User: The target is S-adenosylmethionine decarboxylase proenzyme, the precursor of an enzyme in polyamine synthesis. The site is a face of its beta sheet and the neighbouring loops.

Target sequence: MKVAVGVHIIADLYGVDARLISSSEAISPIMENAIQEGHLTKISSEYYQFRPMGASGIALLAESHLSFHTWPEYGLVTLDIYTCGDRSNADRAFDYIIKVLKPTSVDYRKMERGSQIKEDVRITDPQMML

Starting minibinder, 86 residues: SEKAKREAYLKRKLRQYEMYTVSAELVAKFIGKLEERIRENRGRWSEERLAENELALEVLQEEEAIYREWAAETKALIEEHLRKYG

Computed backbone of the complex, before any changes:
Amino acid sequence: MKVAVGVHIIADLYGVDARLISSSEAISPIMENAIQEGHLTKISSEYYQFRPMGASGIALLAESHLSFHTWPEYGLVTLDIYTCGDRSNADRAFDYIIKVLKPTSVDYRKMERGSQIKEDVRITDPQMML
Amino acid sequence: SEKAKREAYLKRKLRQYEMYTVSAELVAKFIGKLEERIRENRGRWSEERLAENELALEVLQEEEAIYREWAAETKALIEEHLRKYG
Repeated sequence: MKVAVGVHIIADLYGVDARLISSSEAISPIMENAIQEGHLTKISSEYYQFRPMGASGIALLAESHLSFHTWPEYGLVTLDIYTCGDRSNADRAFDYIIKVLKPTSVDYRKMERGSQIKEDVRITDPQMML
Repeated sequence: SEKAKREAYLKRKLRQYEMYTVSAELVAKFIGKLEERIRENRGRWSEERLAENELALEVLQEEEAIYREWAAETKALIEEHLRKYG
């Protein structure tokens, strides 16, 4: 059985203020600060502005990546954070994003990669499963 | 109205298609960056660090494949909609 070597946070953030997520200029500093707050080492990042509004972005990190997509018309952000390194770094980056974007609800999952899933399967909130 | 619903559906699918296509292209670009980084550092990195980076590459490759699959599915839905109502 392989030991897990990475963790993947997948989250949908609802009820986000559209002004924070309508343009790459608004959202990119938030994501860049989250990388710093997570003590993640950024290699490069790229952002894309949709018309009339909305953004996507990806950052390549030393042993990980972060990506996001926004739908301002729905107050929605979809977020992926993958890391092979110190798993708490992904949690810190995620916590920073939640603090700044202040979603009204979150559909959140955290998964292991590179092995059979043997993590604790006790789920206290069914909406956070899968 | 039915016309308004059909237009909203099409607008939504076109936006989804653009997002999946752009996402696949961004991931593909970063796959290339990571491949180069692995190649440049293979002789310097520990076996553990190399394995971690190769797993990260596999994750990006899986994500690209998923976005391209979703783009193809969305394109098919757009084409079906246009056939039906165009």

How do they fit together?

Expert: Two binder helices lie across the sheet. Helix 1 meets target aromatics, including Phe50 and Trp71, while helix 2 reaches more polar target residues, including Glu63, His65 and Arg113. All structures and effects here come from comparing computed models, not from measurements. Each candidate is judged against the incumbent, the best design so far.

User: Is the F30A candidate a stronger or weaker binder than the start?

Expert: Much stronger, by prediction. On helix 1, Phe30 presses against the target's Ser44 to Glu46 and Ile58 to Leu60. Alanine only grazes Ile58 and Leu60, while binder Leu26 and Leu34 gain contacts with target Ser56 and Leu60, respectively. The ring probably keeps the helix from settling against the sheet. This candidate becomes the incumbent.

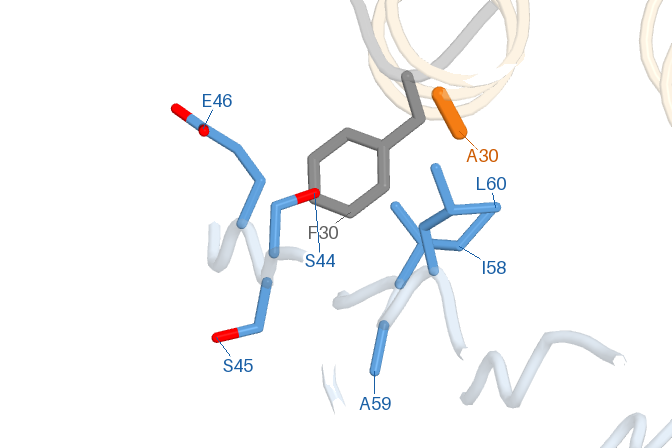
F30A beside target Glu46, Ile58 and Leu60, with the old side chain gray, the new one orange and target residues blue. These views use one predicted model apiece and draw its polar contacts as dashes; the text follows the consensus of the predictions, so the two can differ.

User: Might Q16E be expected to bind more poorly?

Expert: No, binding should be similar. Gln16 on helix 1 has no steady partner. Glutamate touches target Gln127, but binder Leu55 loses contact with target Gly114. Gln16 stays.

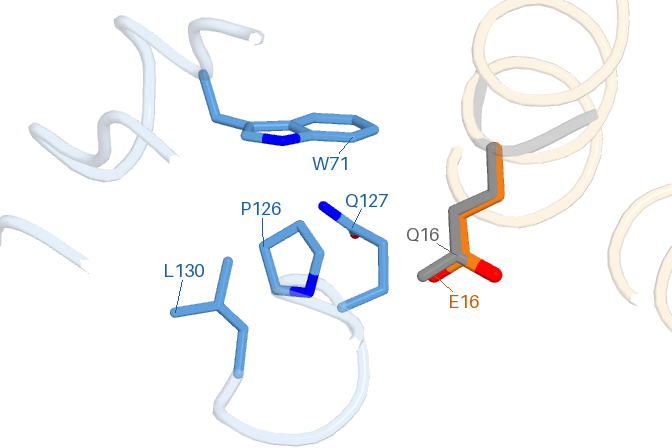
Q16E near target Trp71, Pro126 and Gln127.

User: What verdict would you give E52D?

Expert: Neutral; predicted binding is flat. Both acids rest against target Cys84 from helix 2. Aspartate also touches target Glu63, but places negative charge beside negative charge, which may cancel any benefit. The incumbent stands.

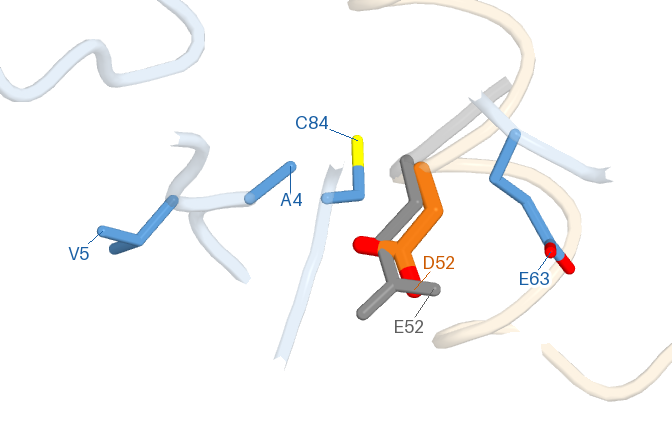
E52D near target Glu63 and Cys84.

User: Is the binder worse after E18D?

Expert: No, it is predicted to bind about the same. This helix 1 residue lies against target Phe50 either way, so the shorter chain seems to reach far enough. Glu18 stays.

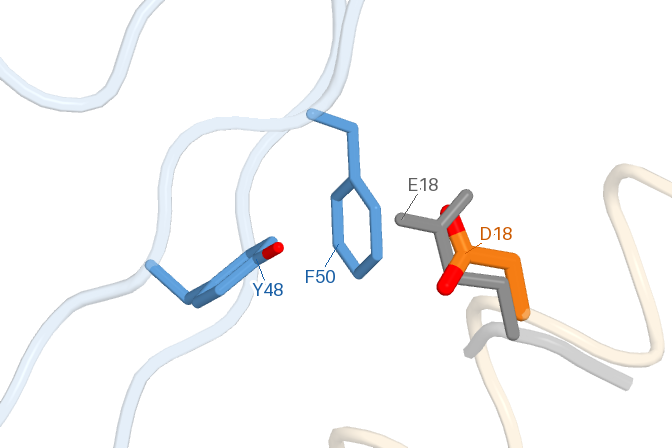
E18D beside target Tyr48 and Phe50.

User: Before I order E63Q, does it hurt binding?

Expert: No, it is essentially neutral in the model. The binder's Glu63, on helix 2, hydrogen-bonds to target His8 and His65 but sits near the like-charged Asp80. Glutamine removes that charge and bonds to target His65 and Ser67, apparently an even trade. It is not kept.

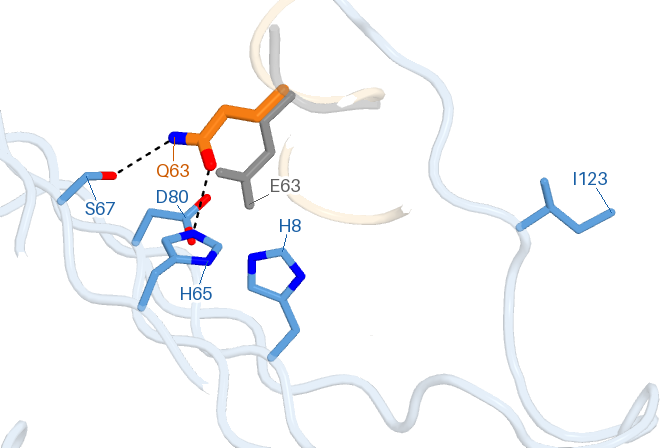
E63Q among target His8, His65, Ser67 and Asp80.

User: Verdict on Q16L with L60Y?

Expert: Strongly detrimental, by prediction. Leu16 gains contacts with target Pro126 and Gln127. On helix 2, the binder's Leu60 touches target His65, whereas tyrosine also reaches the target's Ile58 and Leu60. Meanwhile, binder Leu26 loses target Glu46, and binder Leu55 loses target Val5 and Gly114. The larger ring may lever the helices off the sheet, but neither mutation is tested alone. Both are dropped.

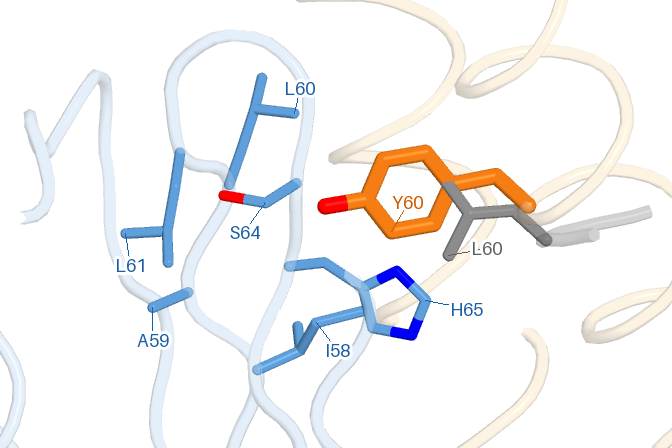
L60Y against target Ile58, Leu60 and His65.

User: Is the candidate with M19V and E52N stronger or weaker than the incumbent?

Expert: Stronger, as modelled. Valine on helix 1 keeps methionine's contacts with target Phe50, His69 and Trp71. Asn52 still touches target Cys84 and now hydrogen-bonds to the target's Glu63, as does binder Asn53. Replacing an acid with a neutral hydrogen-bond donor plausibly suits that carboxylate, although this candidate cannot separate the two mutations. Both join F30A in the incumbent.

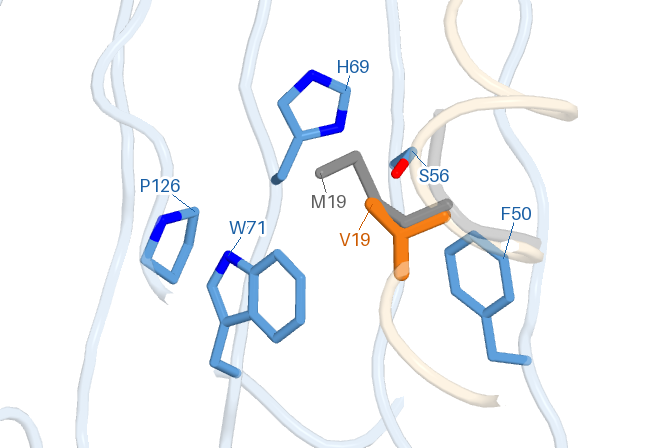
M19V beside target Phe50, His69 and Trp71.

User: Might A30F be expected to weaken binding?

Expert: Yes, poorer binding is expected. The restored ring again spreads across both target strands, where alanine just brushes Ile58 and Leu60, and binder Leu26 loses target Ser56 and Gly57. Extensive contact at one position seems to come at its neighbours' expense. Ala30 stays.

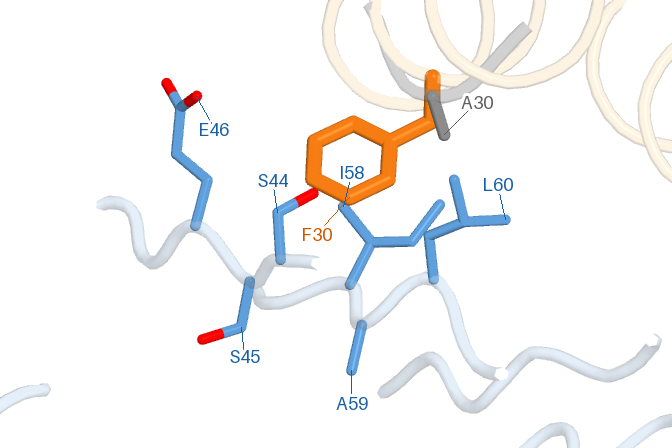
A30F against target Ser44, Glu46, Ile58 and Leu60.

User: How would you judge R15K?

Expert: Neutral; computed binding is level. Arg15 on helix 1 forms a salt bridge with target Glu73, leans on Trp71 and hydrogen-bonds to the Thr70 backbone. Lysine instead finds target Phe50 and the Met53 backbone, which may compensate. Arg15 stays.

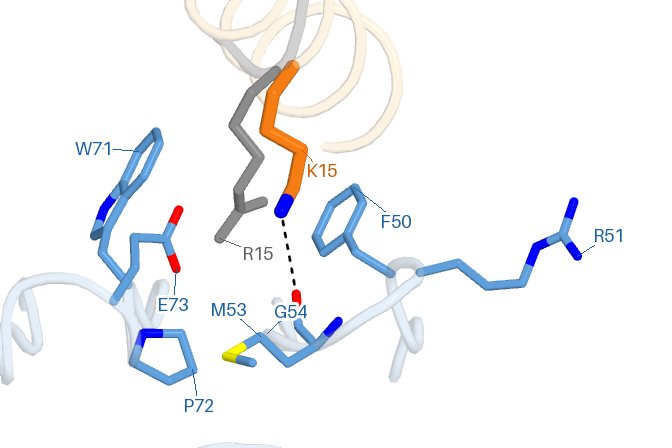
R15K among target Phe50, Met53, Trp71 and Glu73.

User: Does E63T make a worse binder than the incumbent?

Expert: No, it should bind about the same. Threonine gives up the hydrogen bonds to target His8 and His65 and scarcely reaches His65 or Asp80. Relief from repulsion by Asp80 may offset that loss. The incumbent is unchanged.

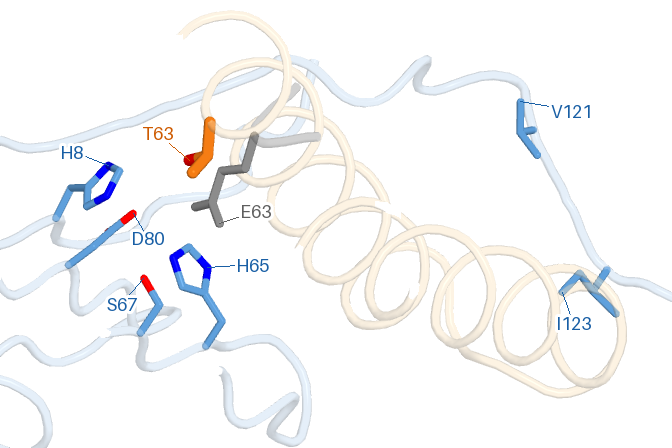
E63T near target His8, His65 and Asp80.

User: Before S23H goes on the order sheet, does it hurt binding?

Expert: No, it is predicted to help. Ser23 on helix 1 hydrogen-bonds to target His69, whereas histidine lies against Ser67, Phe68 and His69. Binder Tyr20 gains contact with target Trp71, and binder Val27 and Ala30 with target Ile58. The ring probably fills spare room, outweighing hydrogen bonds lost here and at binder Arg15 and Glu63. S23H is carried forward.

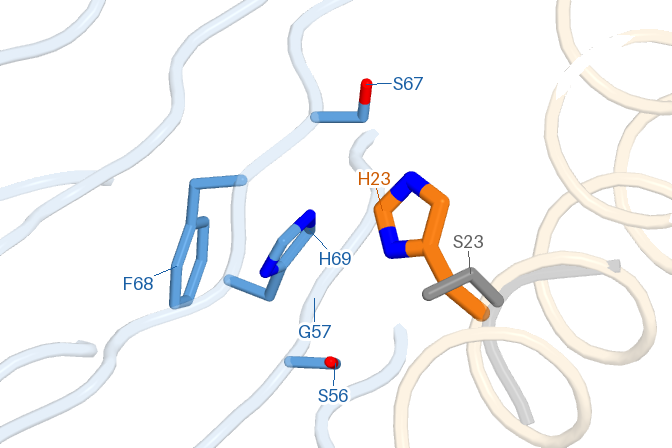
S23H beside target Ser67, Phe68 and His69.

User: Verdict on V27M with E54I?

Expert: Neutral, by prediction. Methionine on helix 1 meets target Ile58 just as valine does, so its length finds no new partner. Position 54 on helix 2 has no lasting target contact with either side chain. Neither mutation is kept.

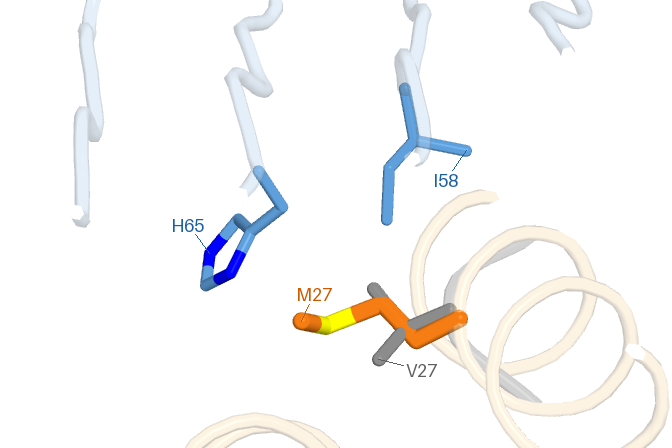
V27M near target Ile58 and His65.

User: Is the Y20K candidate stronger or weaker?

Expert: Neither; it is modelled about on par with the incumbent. Tyr20 on helix 1 touches target Trp71 and hydrogen-bonds to Asp125. Lysine makes a salt bridge with that aspartate and touches target Gln127, so charge pairing may make up for the lost ring. Tyr20 stays.

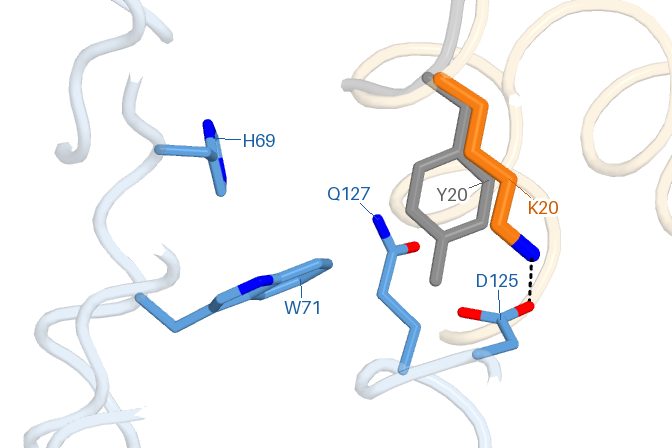
Y20K among target Trp71, Asp125 and Gln127.

User: Might E48W bind more poorly?

Expert: No, similar binding is expected. Glu48 on helix 2 hardly reaches target Lys2. Tryptophan rests on target Lys2 and Val3, but binder Ala51 loses its contact with Lys2. Added bulk at this edge seems to buy little, and it is not kept.

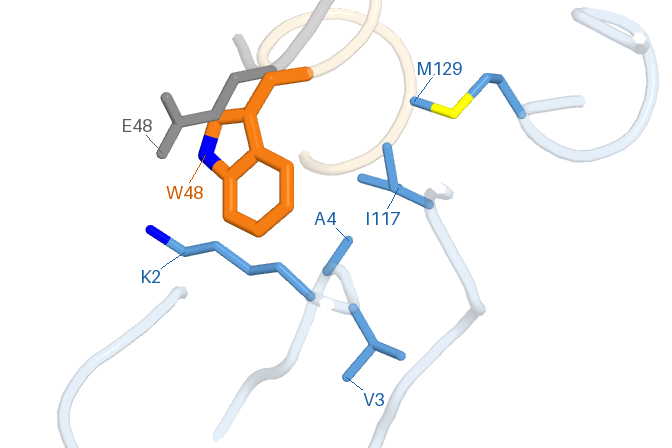
E48W beside target Lys2 and Val3.

User: What is your verdict on E62D?

Expert: Neutral; predicted binding holds steady. Either acid forms a salt bridge from helix 2 to target Arg113, so the pairing appears to tolerate a shorter reach. Glu62 stays.

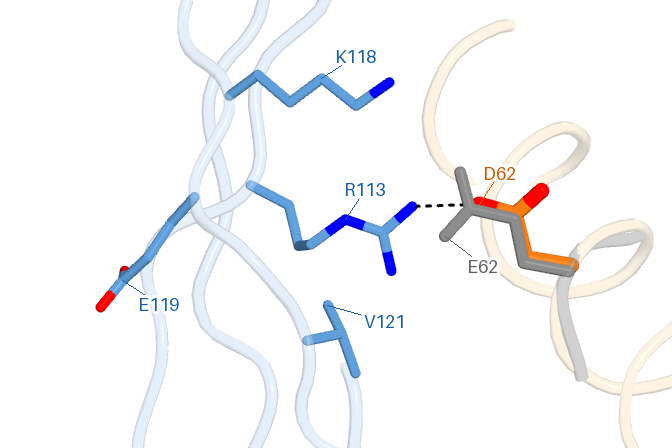
E62D near target Arg113 and Glu119.

User: Is the binder worse after Y67H?

Expert: No, it is computed to bind about the same. Tyr67 on helix 2 both lies against target His69 and hydrogen-bonds to it. Histidine keeps only the hydrogen bond, which may be enough. The incumbent retains tyrosine.

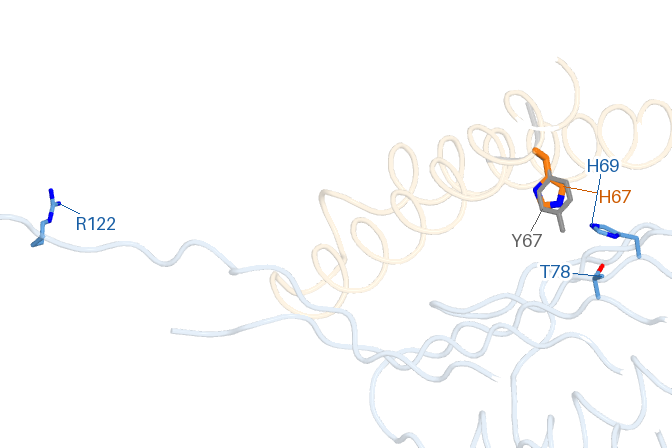
Y67H beside target His69 and Thr78.

User: Before I order V19M, would binding suffer?

Expert: No, the prediction is essentially neutral. Both side chains contact target Phe50, His69 and Trp71. This suggests that E52N supplies the gain in the earlier pair, though the comparison now has binder His23 present. Val19 stays.

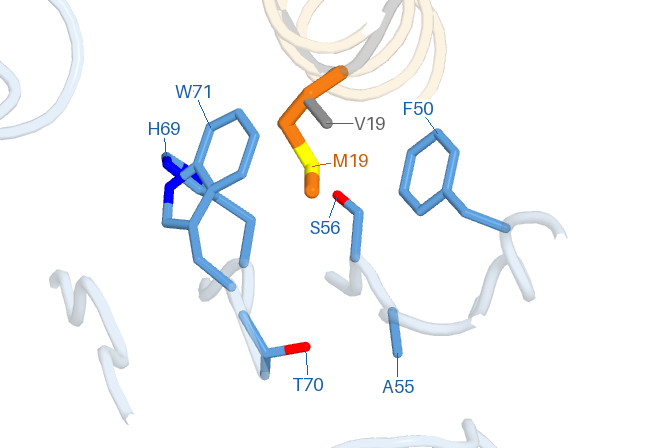
V19M among target Phe50, His69 and Trp71.

User: Verdict on E63L?

Expert: Neutral in the model. The binder's glutamate now hydrogen-bonds to target His65 and Ser67, still close to Asp80. Leucine touches His65 and Asp80 with neither those bonds nor the charge. As with threonine, lost bonds and lost repulsion may balance. It is not kept.

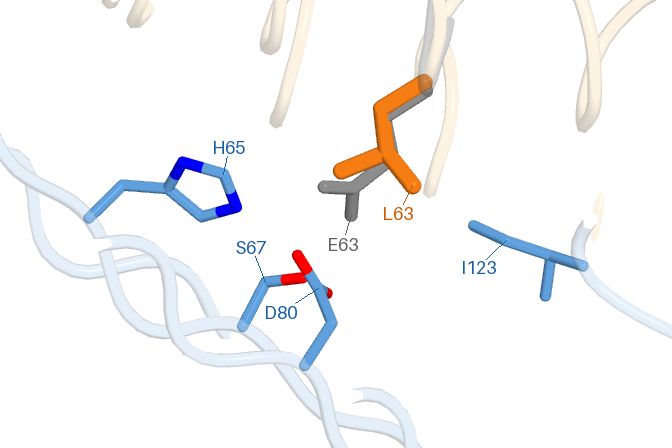
E63L near target His65, Ser67 and Asp80.

User: Which design comes out best overall?

Expert: The incumbent carrying M19V, S23H, F30A and E52N, which is predicted to bind far better than the start, with a confidently modelled interface.

Its sequence: SEKAKREAYLKRKLRQYEVYTVHAELVAKAIGKLEERIRENRGRWSEERLANNELALEVLQEEEAIYREWAAETKALIEEHLRKYG

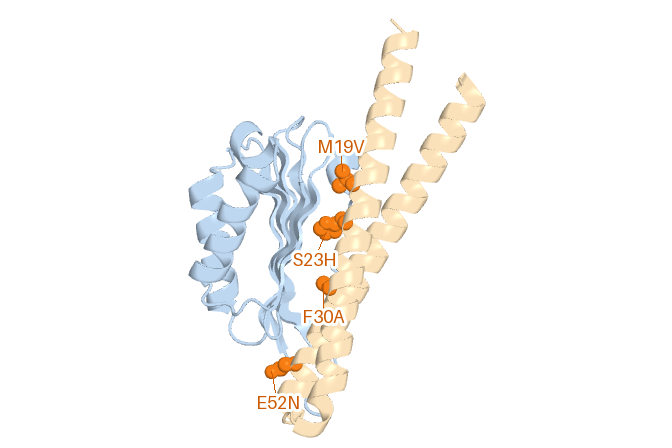
The final complex, with the target pale blue, the binder pale orange and side chains that differ from the start as orange spheres.

User: What does this target want from a binder?

Expert: The predictions favour helices that lie close to the sheet, with side chains sized to the available room. On helix 1, that means a small residue at 30, where Leu26 and Leu34 can then settle on either side, and histidine over serine at 23. Valine or methionine at 19, together with Val22, covers the target's aromatic patch. On helix 2, the evidence points to neutral, hydrogen-bonding Asn52 beside the target's Glu63, with binder Leu55, Val59 and Leu60 supplying nonpolar contact.

Binder Arg15, Lys29 and Glu62 pair with target Glu73, Glu46 and Arg113, respectively, although lysine does as well at 15 without that bridge. Binder positions 18, 20, 48, 62, 63 and 67 accept the replacements tried without a clear predicted gain. The predictions argue against phenylalanine at 30, the combination of Q16L and L60Y, and probably an acid at 52.